# Side-chain changes in a minibinder against a Nonomuraea PH domain-containing protein

The surface covered by the binder lay on a PH domain-containing protein from Nonomuraea, where a helix near the end of the chain met short stretches of strand and their neighbouring loops. The binder, a 94-residue miniprotein, faced it mainly with its first and third helices.

Target sequence, possibly one domain of the protein: METDTVMDARAWLELLRGELAERGWDAEIRSIRARPHLWIVNPDDRKLNGMVAAQGDHYRWTWGPVLGRAGNVHGVSDKILHVLRGVS

Starting binder: SKLKEFKKLLDEQYRIVVKEDVGDDDEEGKEFVRSLFELFIELSVKKVAKIKTEYDLLRLVVYIRAKVIKLYEAKVNKGIEITREDVEKEVEKL

In silico complex, binder last:
């Protein structure tokens, strides 16, 4: 019955938020100029943070490159944690 | 080149820091933060050359932004003089 082969940006960001939450990283969806973004903060260092958007069938850093396809939420979350976990 | 991409990414981070942490009206703060980014770039050239993946490059970019904000806050909130050595110490942790 549900035949939605394209989820909207908020739905994709909610899936990513859920995956990050399972891994102990709380993230917040924020609207900027009516566009949803996922605000992600390293729980150990609030200065290590980033904003992710869903555009079409992929996630991307708002300031940088594509993270990956939205269907691969595990892989995208791995890349986010890699970028934001710091160097210590 | 990786160095060109690194500079481009940090230029974007500079704009974000100005908007969110410094304020567009604070010319001294903007100049200070710009000088920090330029110094981090200068001191990170060797590490950038050794980076193999885009995600390691992005981790370095986010780390530098975090440290620029840290040093900026130390200057403006605590009156601490920020020196080249302070930046060198942060780069050595990479």
């Amino acid at each position: 019955m549900e035949t939605d082969t394209v989820m909207d940006a908020r739905a994709w960001l909610e899936l990513l938020r859920g995956e990050l939450a399972e891994r102990g990283w709380d993230a917040e969806i924020r609207s900027i100029r009516a566009r949803p973004h996922l605000w992600i903060v390293n729980p150990d260092d609030r200065k290590l943070n980033g904003m992710v958007a869903a555009q079409g069938d992929h996630y991307r850093w708002t300031w940088g490159p594509v993270l990956g396809r939205a269907g691969n939420v595990h892989g995208v979350s791995d890349k986010i944690l890699h970028v934001l976990r710091g160097v210590s | 080149s990786k160095l060109k991409e690194f500079k481009k990414l940090l230029d974007e981070q500079y704009r974000i820091v100005v908007k969110e942490d410094v304020g567009d009206d604070d010319e001294e703060g903007k100049e200070f933060v710009r000088s920090l980014f330029e110094l981090f770039i200068e001191l990170s050239v060797k590490k950038v050359a050794k980076i193999k993946t885009e995600y390691d490059l992005l981790r370095l970019v986010v780390y530098i932004r975090a440290k620029v904000i840290k040093l900026y806050e130390a200057k403006v909130n605590k009156g601490i003089e920020i020196t080249r050595e302070d930046v060198e110490k942060e780069v050595e942790k990479l």

All structures and binding effects described here were computed rather than measured, and may be mistaken. Each round altered the best design so far, the incumbent, and was compared with it. Changes were carried forward only when a variant became the new incumbent.

## The margins of the interface

Round 1 changed the binder's Glu12 to Lys and Tyr63 to Gln, and the modelled interface improved. Glu12 had rested against target Trp63, whereas Lys12 hydrogen-bonded to its backbone. Tyr63 had leaned on target Val87, whereas Gln63 bonded to the backbone of target Arg85. The binder's Arg59 also gained backbone bonds to target His82, Arg85 and Gly86. Better pairing with exposed backbone may explain the gain, although neither change was tested alone. This variant became the incumbent.

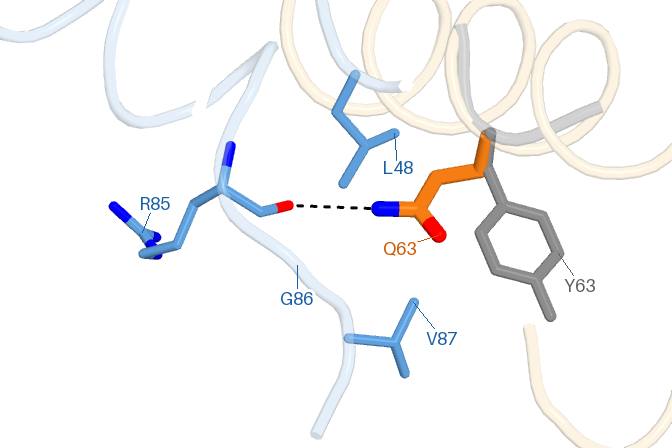
Binder Tyr63 to Gln near target Leu48, Arg85, Gly86 and Val87, with the old side chain gray, the new one orange and the target's residues blue. Dashes in these pictures mark polar contacts in a single prediction; the description keeps to bonds found in a majority of the models.

In round 2, Lys70 to Met was predicted to be neutral. Both side chains lay against target Lys47, which suggested that this contact used the hydrocarbon part of the binder's lysine and did not need its charge.

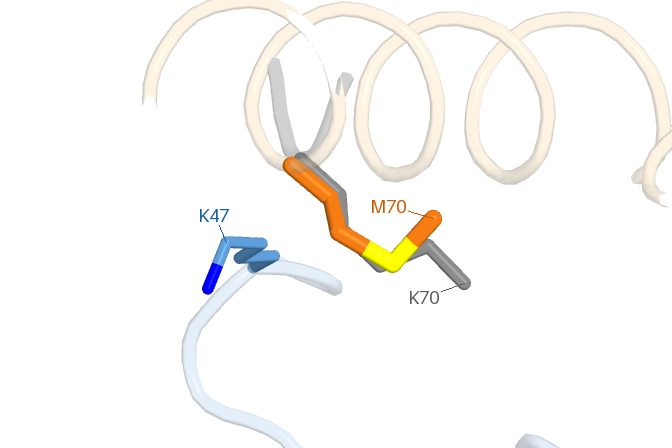
Binder Lys70 to Met beside target Lys47.

Round 3 combined Ile69 to Val with Glu73 to Ala and scored about level with the incumbent. The smaller valine still reached target Lys47, while alanine gave up the salt bridge that Glu73 had formed with it. An ion pair at a loop must compete with water, which may be why its loss cost so little.

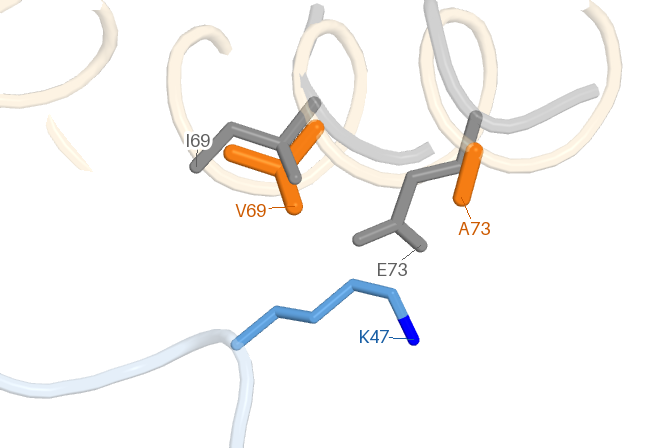
Binder Ile69 to Val and Glu73 to Ala beside target Lys47.

## The target's strands and flanking contacts

Round 4 changed Glu54 to Gln, Arg65 to Ser, Glu73 to Leu and Leu94 to Glu. The variant scored far below the incumbent, and no reliable placement on the target emerged. The binder's Arg65 had hydrogen-bonded to both the backbone and the side chain of target Asn49, a reach that serine lacks. Glu54 and Leu94 had only grazed the target, and the Glu73 salt bridge had already seemed dispensable, so the arginine was the likeliest cause.

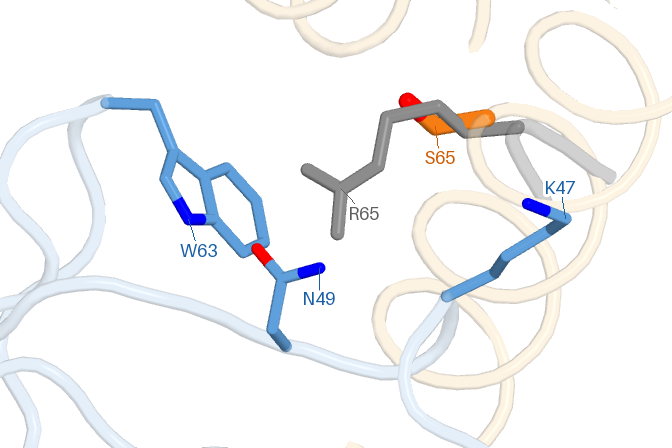
Binder Arg65 to Ser near target Lys47, Asn49 and Trp63.

Arg59 to Lys, in round 5, left predicted binding essentially unchanged. Arginine had bonded to the backbone of target His82, Arg85 and Gly86, but had also held its positive charge close to that of Arg85. Lysine simply lay against target His82 and Val83. The lost bonds may have been offset by reduced repulsion.

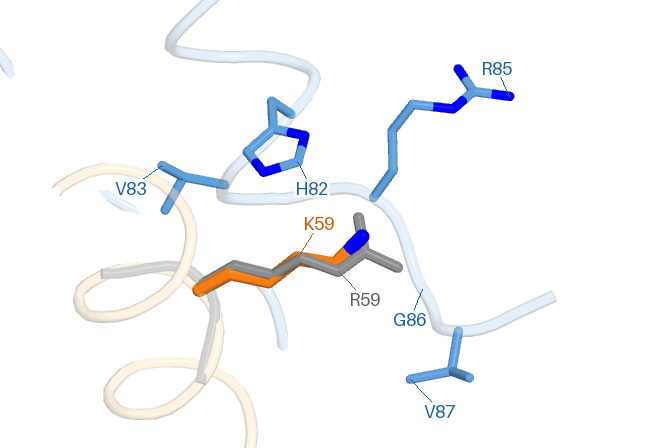
Binder Arg59 to Lys among target His82, Val83, Arg85, Gly86 and Val87.

With Arg65 to Pro, Ile69 to Val, Lys70 to Glu and Glu73 to Ile in round 6, the modelled interface deteriorated sharply. The binder settled in a different position, with its Pro65 and Val69 against target Trp63 and its Glu70 making no lasting contact. Proline could not replace the bonds to target Asn49 and tends to disrupt helices, so either effect may have contributed.

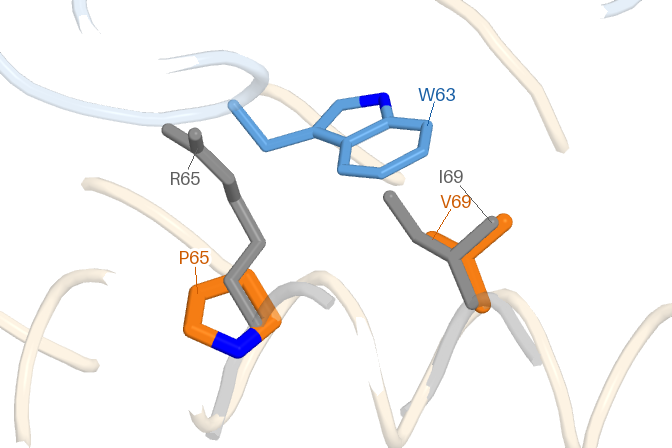
Binder Arg65 to Pro and Ile69 to Val near target Trp63, with the old binder laid onto the new pose.

Round 7 tested Glu54 to Gln alone, and it was predicted to be neutral. Acid and amide alike only brushed target Pro65, making this change an unlikely source of the loss in round 4.

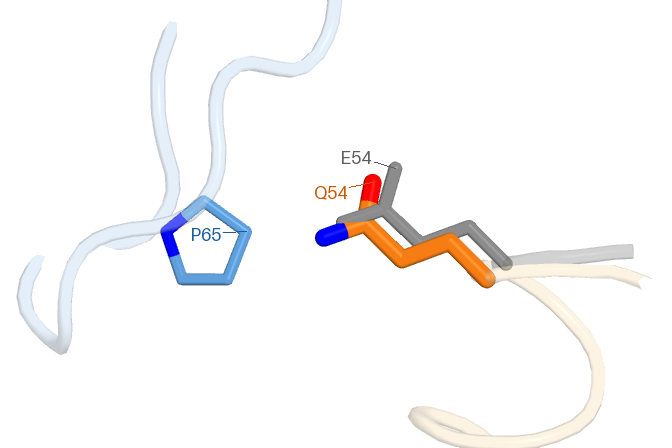
Binder Glu54 to Gln beside target Pro65.

Round 8 paired Arg65 to Asn with Leu94 to Tyr, and the variant was predicted to bind much more weakly. It could not be placed with confidence. Asparagine can form hydrogen bonds, but is uncharged and was probably too short to reach target Asn49 as arginine had. Leu94 had made only glancing contact with target Val87, though an effect of the tyrosine could not be excluded.

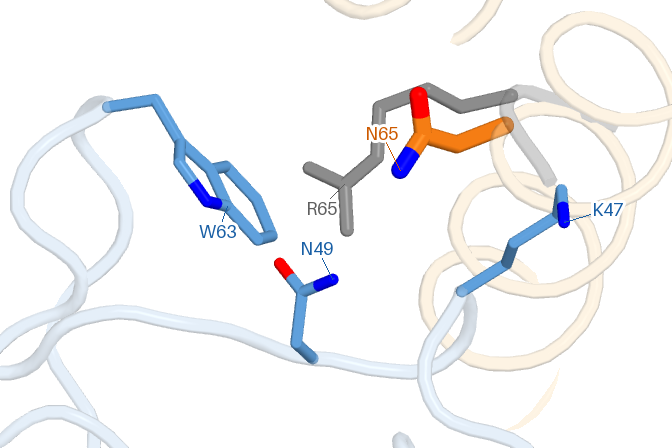
Binder Arg65 to Asn near target Lys47, Asn49 and Trp63, with the variant laid onto the earlier design's pose.

Round 9 introduced Ile16 to Phe, Asp56 to Glu, Lys70 to Glu and Glu73 to Asn, which together were predicted to be strongly deleterious. Glu56 kept the hydrogen bond to target His82, and Glu70 still lay against target Lys47, while Asn73 lost the salt bridge. Where Ile16 had packed against target Trp63, Phe16 merely skimmed target Asn49. Poorer cover of the tryptophan was a plausible cause, but it was not isolated.

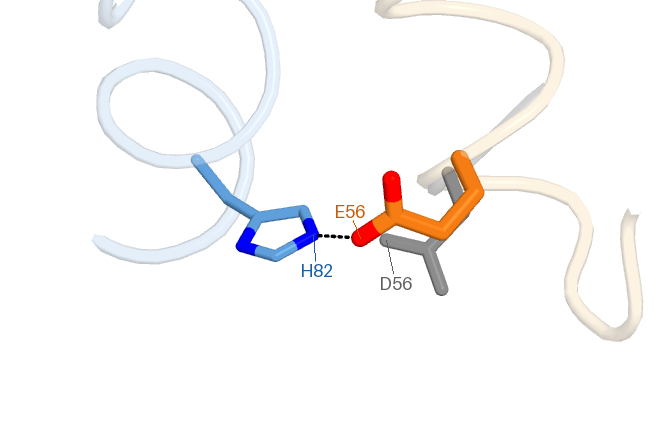
Binder Asp56 to Glu beside target His82.

In round 10, the combination of Arg59 to Phe, Val62 to Ile, Arg65 to Ser and Glu73 to Asp scored far below the incumbent. The binder moved to another surface, where Phe59 and Ile62 met target residues including Met7 and Leu15, and Ser65 found no steady partner. With the polar bonds from its positions 59 and 65 gone, the more hydrophobic helix may have had little to hold it at the original site.

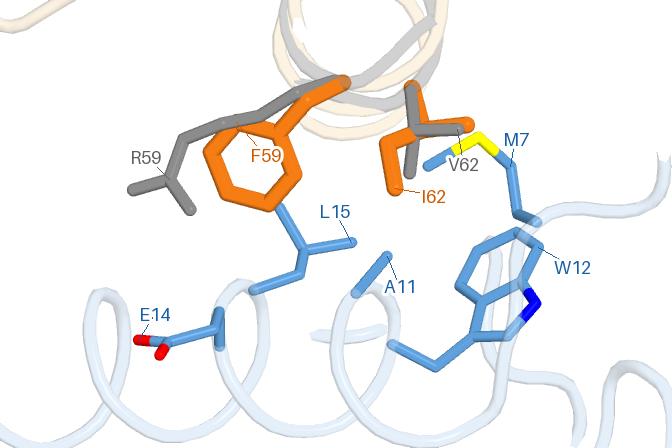
Binder Arg59 to Phe and Val62 to Ile near target Met7, Ala11, Trp12, Glu14 and Leu15, with the old binder laid onto the new pose.

Round 11 changed Lys12 to Phe, Asp56 to Asn, Ala66 to Asn and Glu73 to Ser. The modelled interface deteriorated greatly, leaving no dependable arrangement of the chains. Phenylalanine could not supply the side-chain bond that Lys12 had made to the backbone of target Trp63, and asparagine put a larger, polar group where Ala66 had fitted against target Lys47. The bonds to target His82 and Lys47 were also at stake, so no single cause stood out.

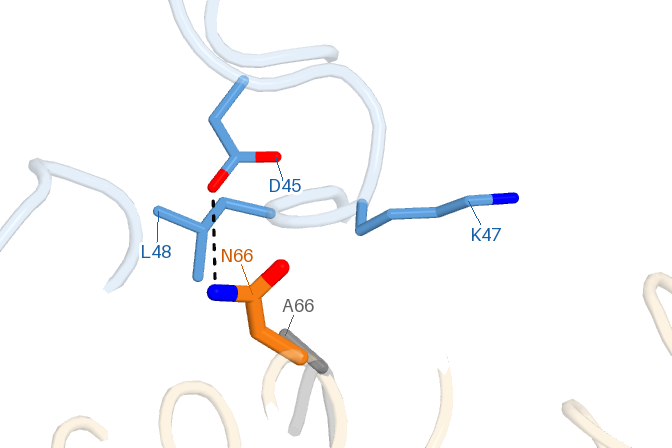
Binder Ala66 to Asn near target Asp45, Lys47 and Leu48.

Arg65 to Glu and Lys93 to Gly, in round 12, were predicted to weaken binding severely. Again the binder found no convincing position. Lys93 had scarcely reached target Val87, whereas glutamate reversed the charge at position 65 and removed the hydrogen-bond donors that had faced target Asn49. Every variant lacking the binder's Arg65 had fared badly, although each carried other changes too.

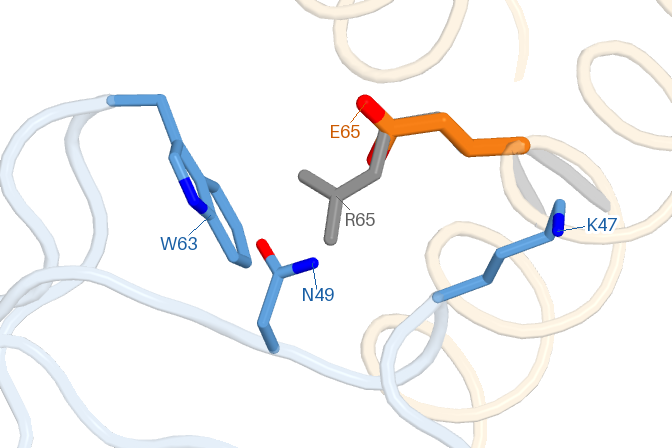
Binder Arg65 to Glu near target Lys47, Asn49 and Trp63, with the variant laid onto the earlier design's pose.

## Along the target's helix

Round 13 changed Tyr55 to Leu, and the variant was predicted to bind more tightly. Tyrosine had hydrogen-bonded to target Lys79 and the backbone of target Leu67. Leucine gave up those bonds and packed against Lys79, His82 and Val83 on the target's helix. A compact nonpolar side chain apparently suited that face better than a ring with a hydroxyl. This variant became the incumbent.

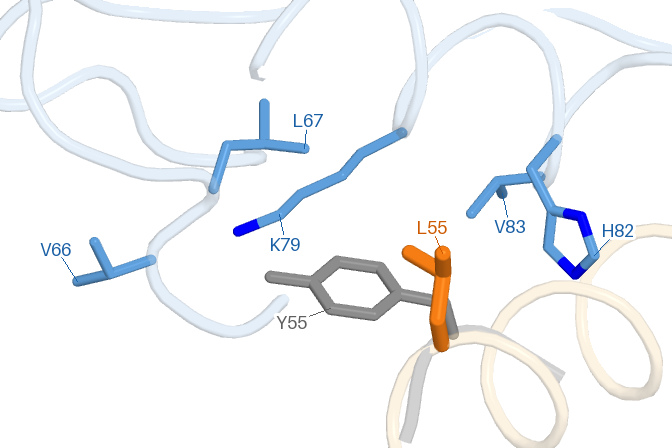
Binder Tyr55 to Leu among target Val66, Leu67, Lys79, His82 and Val83.

Round 14 brought together Glu54 to Lys, Arg59 to Lys, Gln63 to Met and Ile69 to Leu, with no appreciable change in the modelled interface. Lys54 lost touch with target Pro65, and Lys59 retained backbone bonds to target His82 and Gly86. Met63 traded the bond to the backbone of target Arg85 for packing on Gly86 and Val87, while Leu69 stayed against target Lys47. These exchanges were either minor or cancelled out.

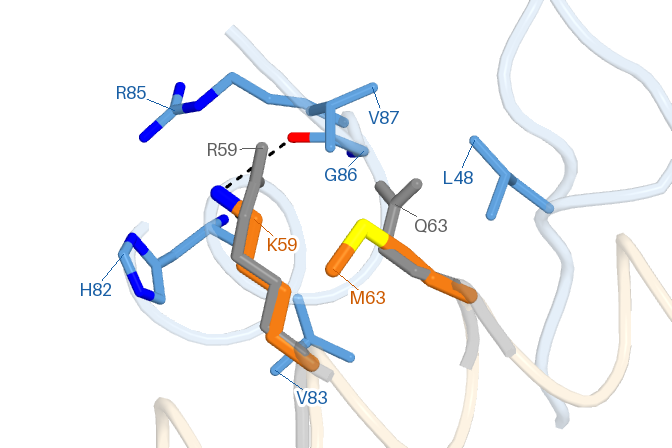
Binder Arg59 to Lys and Gln63 to Met near target Leu48, His82, Val83, Arg85, Gly86 and Val87.

In round 15, Glu5 to Tyr, Leu58 to Ile, Arg59 to Lys and Lys78 to Gly were jointly predicted to be beneficial. Ile58 kept leucine's contacts with target Trp63, Pro65 and Val83 and also reached target Trp61. The binder's Leu9 gained contact with target Pro65, which Tyr5 just brushed, while Gly78 stayed clear of the target. Lys59 bonded to the backbone of target His82, but the bonds to the Arg85 and Gly86 backbone were lost. Fuller nonpolar packing was a reasonable explanation, without proof for any one change. All four passed into the new incumbent.

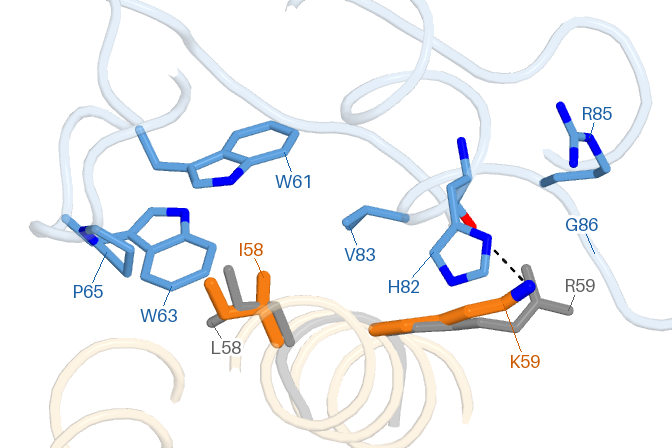
Binder Arg59 to Lys and Leu58 to Ile among target Trp61, Trp63, Pro65, His82, Val83, Arg85 and Gly86.

Round 16 changed Val62 to Trp and Gln63 to Glu and scored far below the incumbent. No credible complex was obtained. Val62 had sat against target Trp63 and Val83 in the middle of the interface, where a bulky indole probably could not fit. Gln63 had by then been only in light contact with the target.

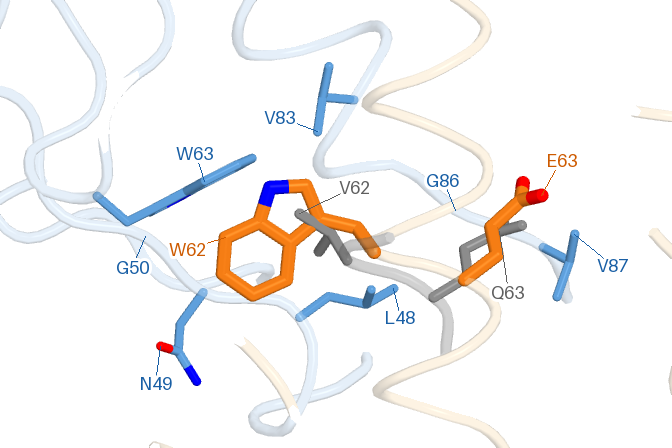
Binder Val62 to Trp and Gln63 to Glu near target Leu48, Asn49, Gly50, Trp63, Val83, Gly86 and Val87.

Asp56 to Pro with Gln63 to Glu, in round 17, was predicted to be neutral. Proline lost the hydrogen bond to target His82, the binder's Lys59 gained one to the backbone of target Gly86, and Glu63 remained peripheral. Tolerance of the glutamate here pointed to the tryptophan as the problem in round 16.

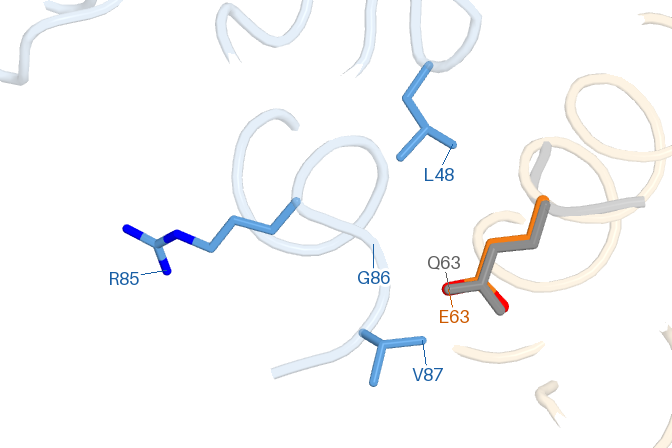
Binder Gln63 to Glu near target Leu48, Arg85, Gly86 and Val87.

Round 18 changed Lys59 to Arg and Gln63 to Arg, and scored on a par with the incumbent. Arg59 regained a bond to the backbone of target Arg85, along with the nearby like charge, and Arg63 only grazed the target. As in round 5, bonding and repulsion may have balanced.

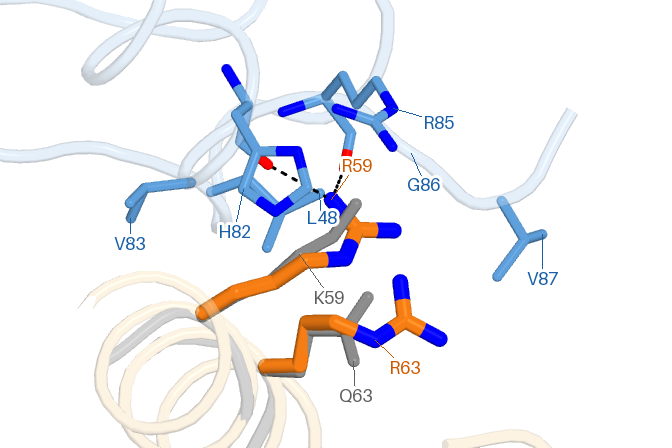
Binder Lys59 to Arg and Gln63 to Arg near target Leu48, His82, Val83, Arg85, Gly86 and Val87.

## The interface as a whole

The best design was the incumbent from round 15, which scored far above the start and had a confidently predicted interface. It carried Glu5 to Tyr, Glu12 to Lys, Tyr55 to Leu, Leu58 to Ile, Arg59 to Lys, Tyr63 to Gln and Lys78 to Gly.

Final binder: SKLKYFKKLLDKQYRIVVKEDVGDDDEEGKEFVRSLFELFIELSVKKVAKIKTELDLIKLVVQIRAKVIKLYEAKVNGGIEITREDVEKEVEKL

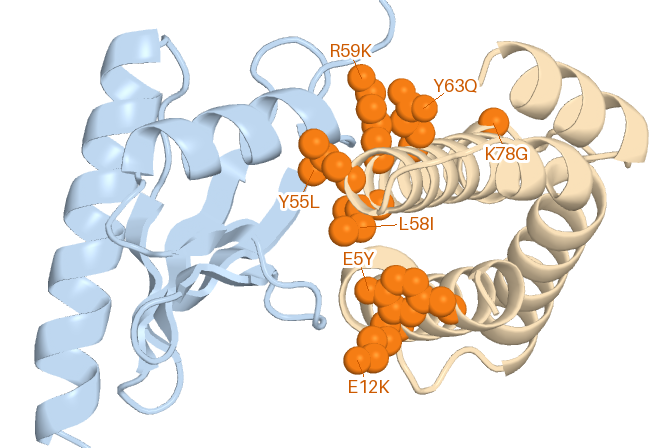
The final complex, with the target pale blue, the binder pale orange and the side chains that differ from the start as orange spheres.

The predictions favored a nonpolar centre of moderately sized side chains. The binder's Leu55 lay on the target's helix, Ile58 and Val62 spanned target Trp63 and Val83, and Leu9, Lys12, Gln13 and Ile16 covered that tryptophan from the first helix. Beside this centre, they favored keeping the binder's Arg65 to bond with target Asn49, and accepted either lysine or arginine at position 59 against the backbone of target His82.

Binder positions 54, 56, 63, 69, 70 and 73 each tolerated at least one substitution. The changes to avoid, all inferred from combined variants, were replacement of Arg65, a large ring at position 62 and, less certainly, phenylalanine at 12, 16 or 59 or asparagine in place of the small Ala66.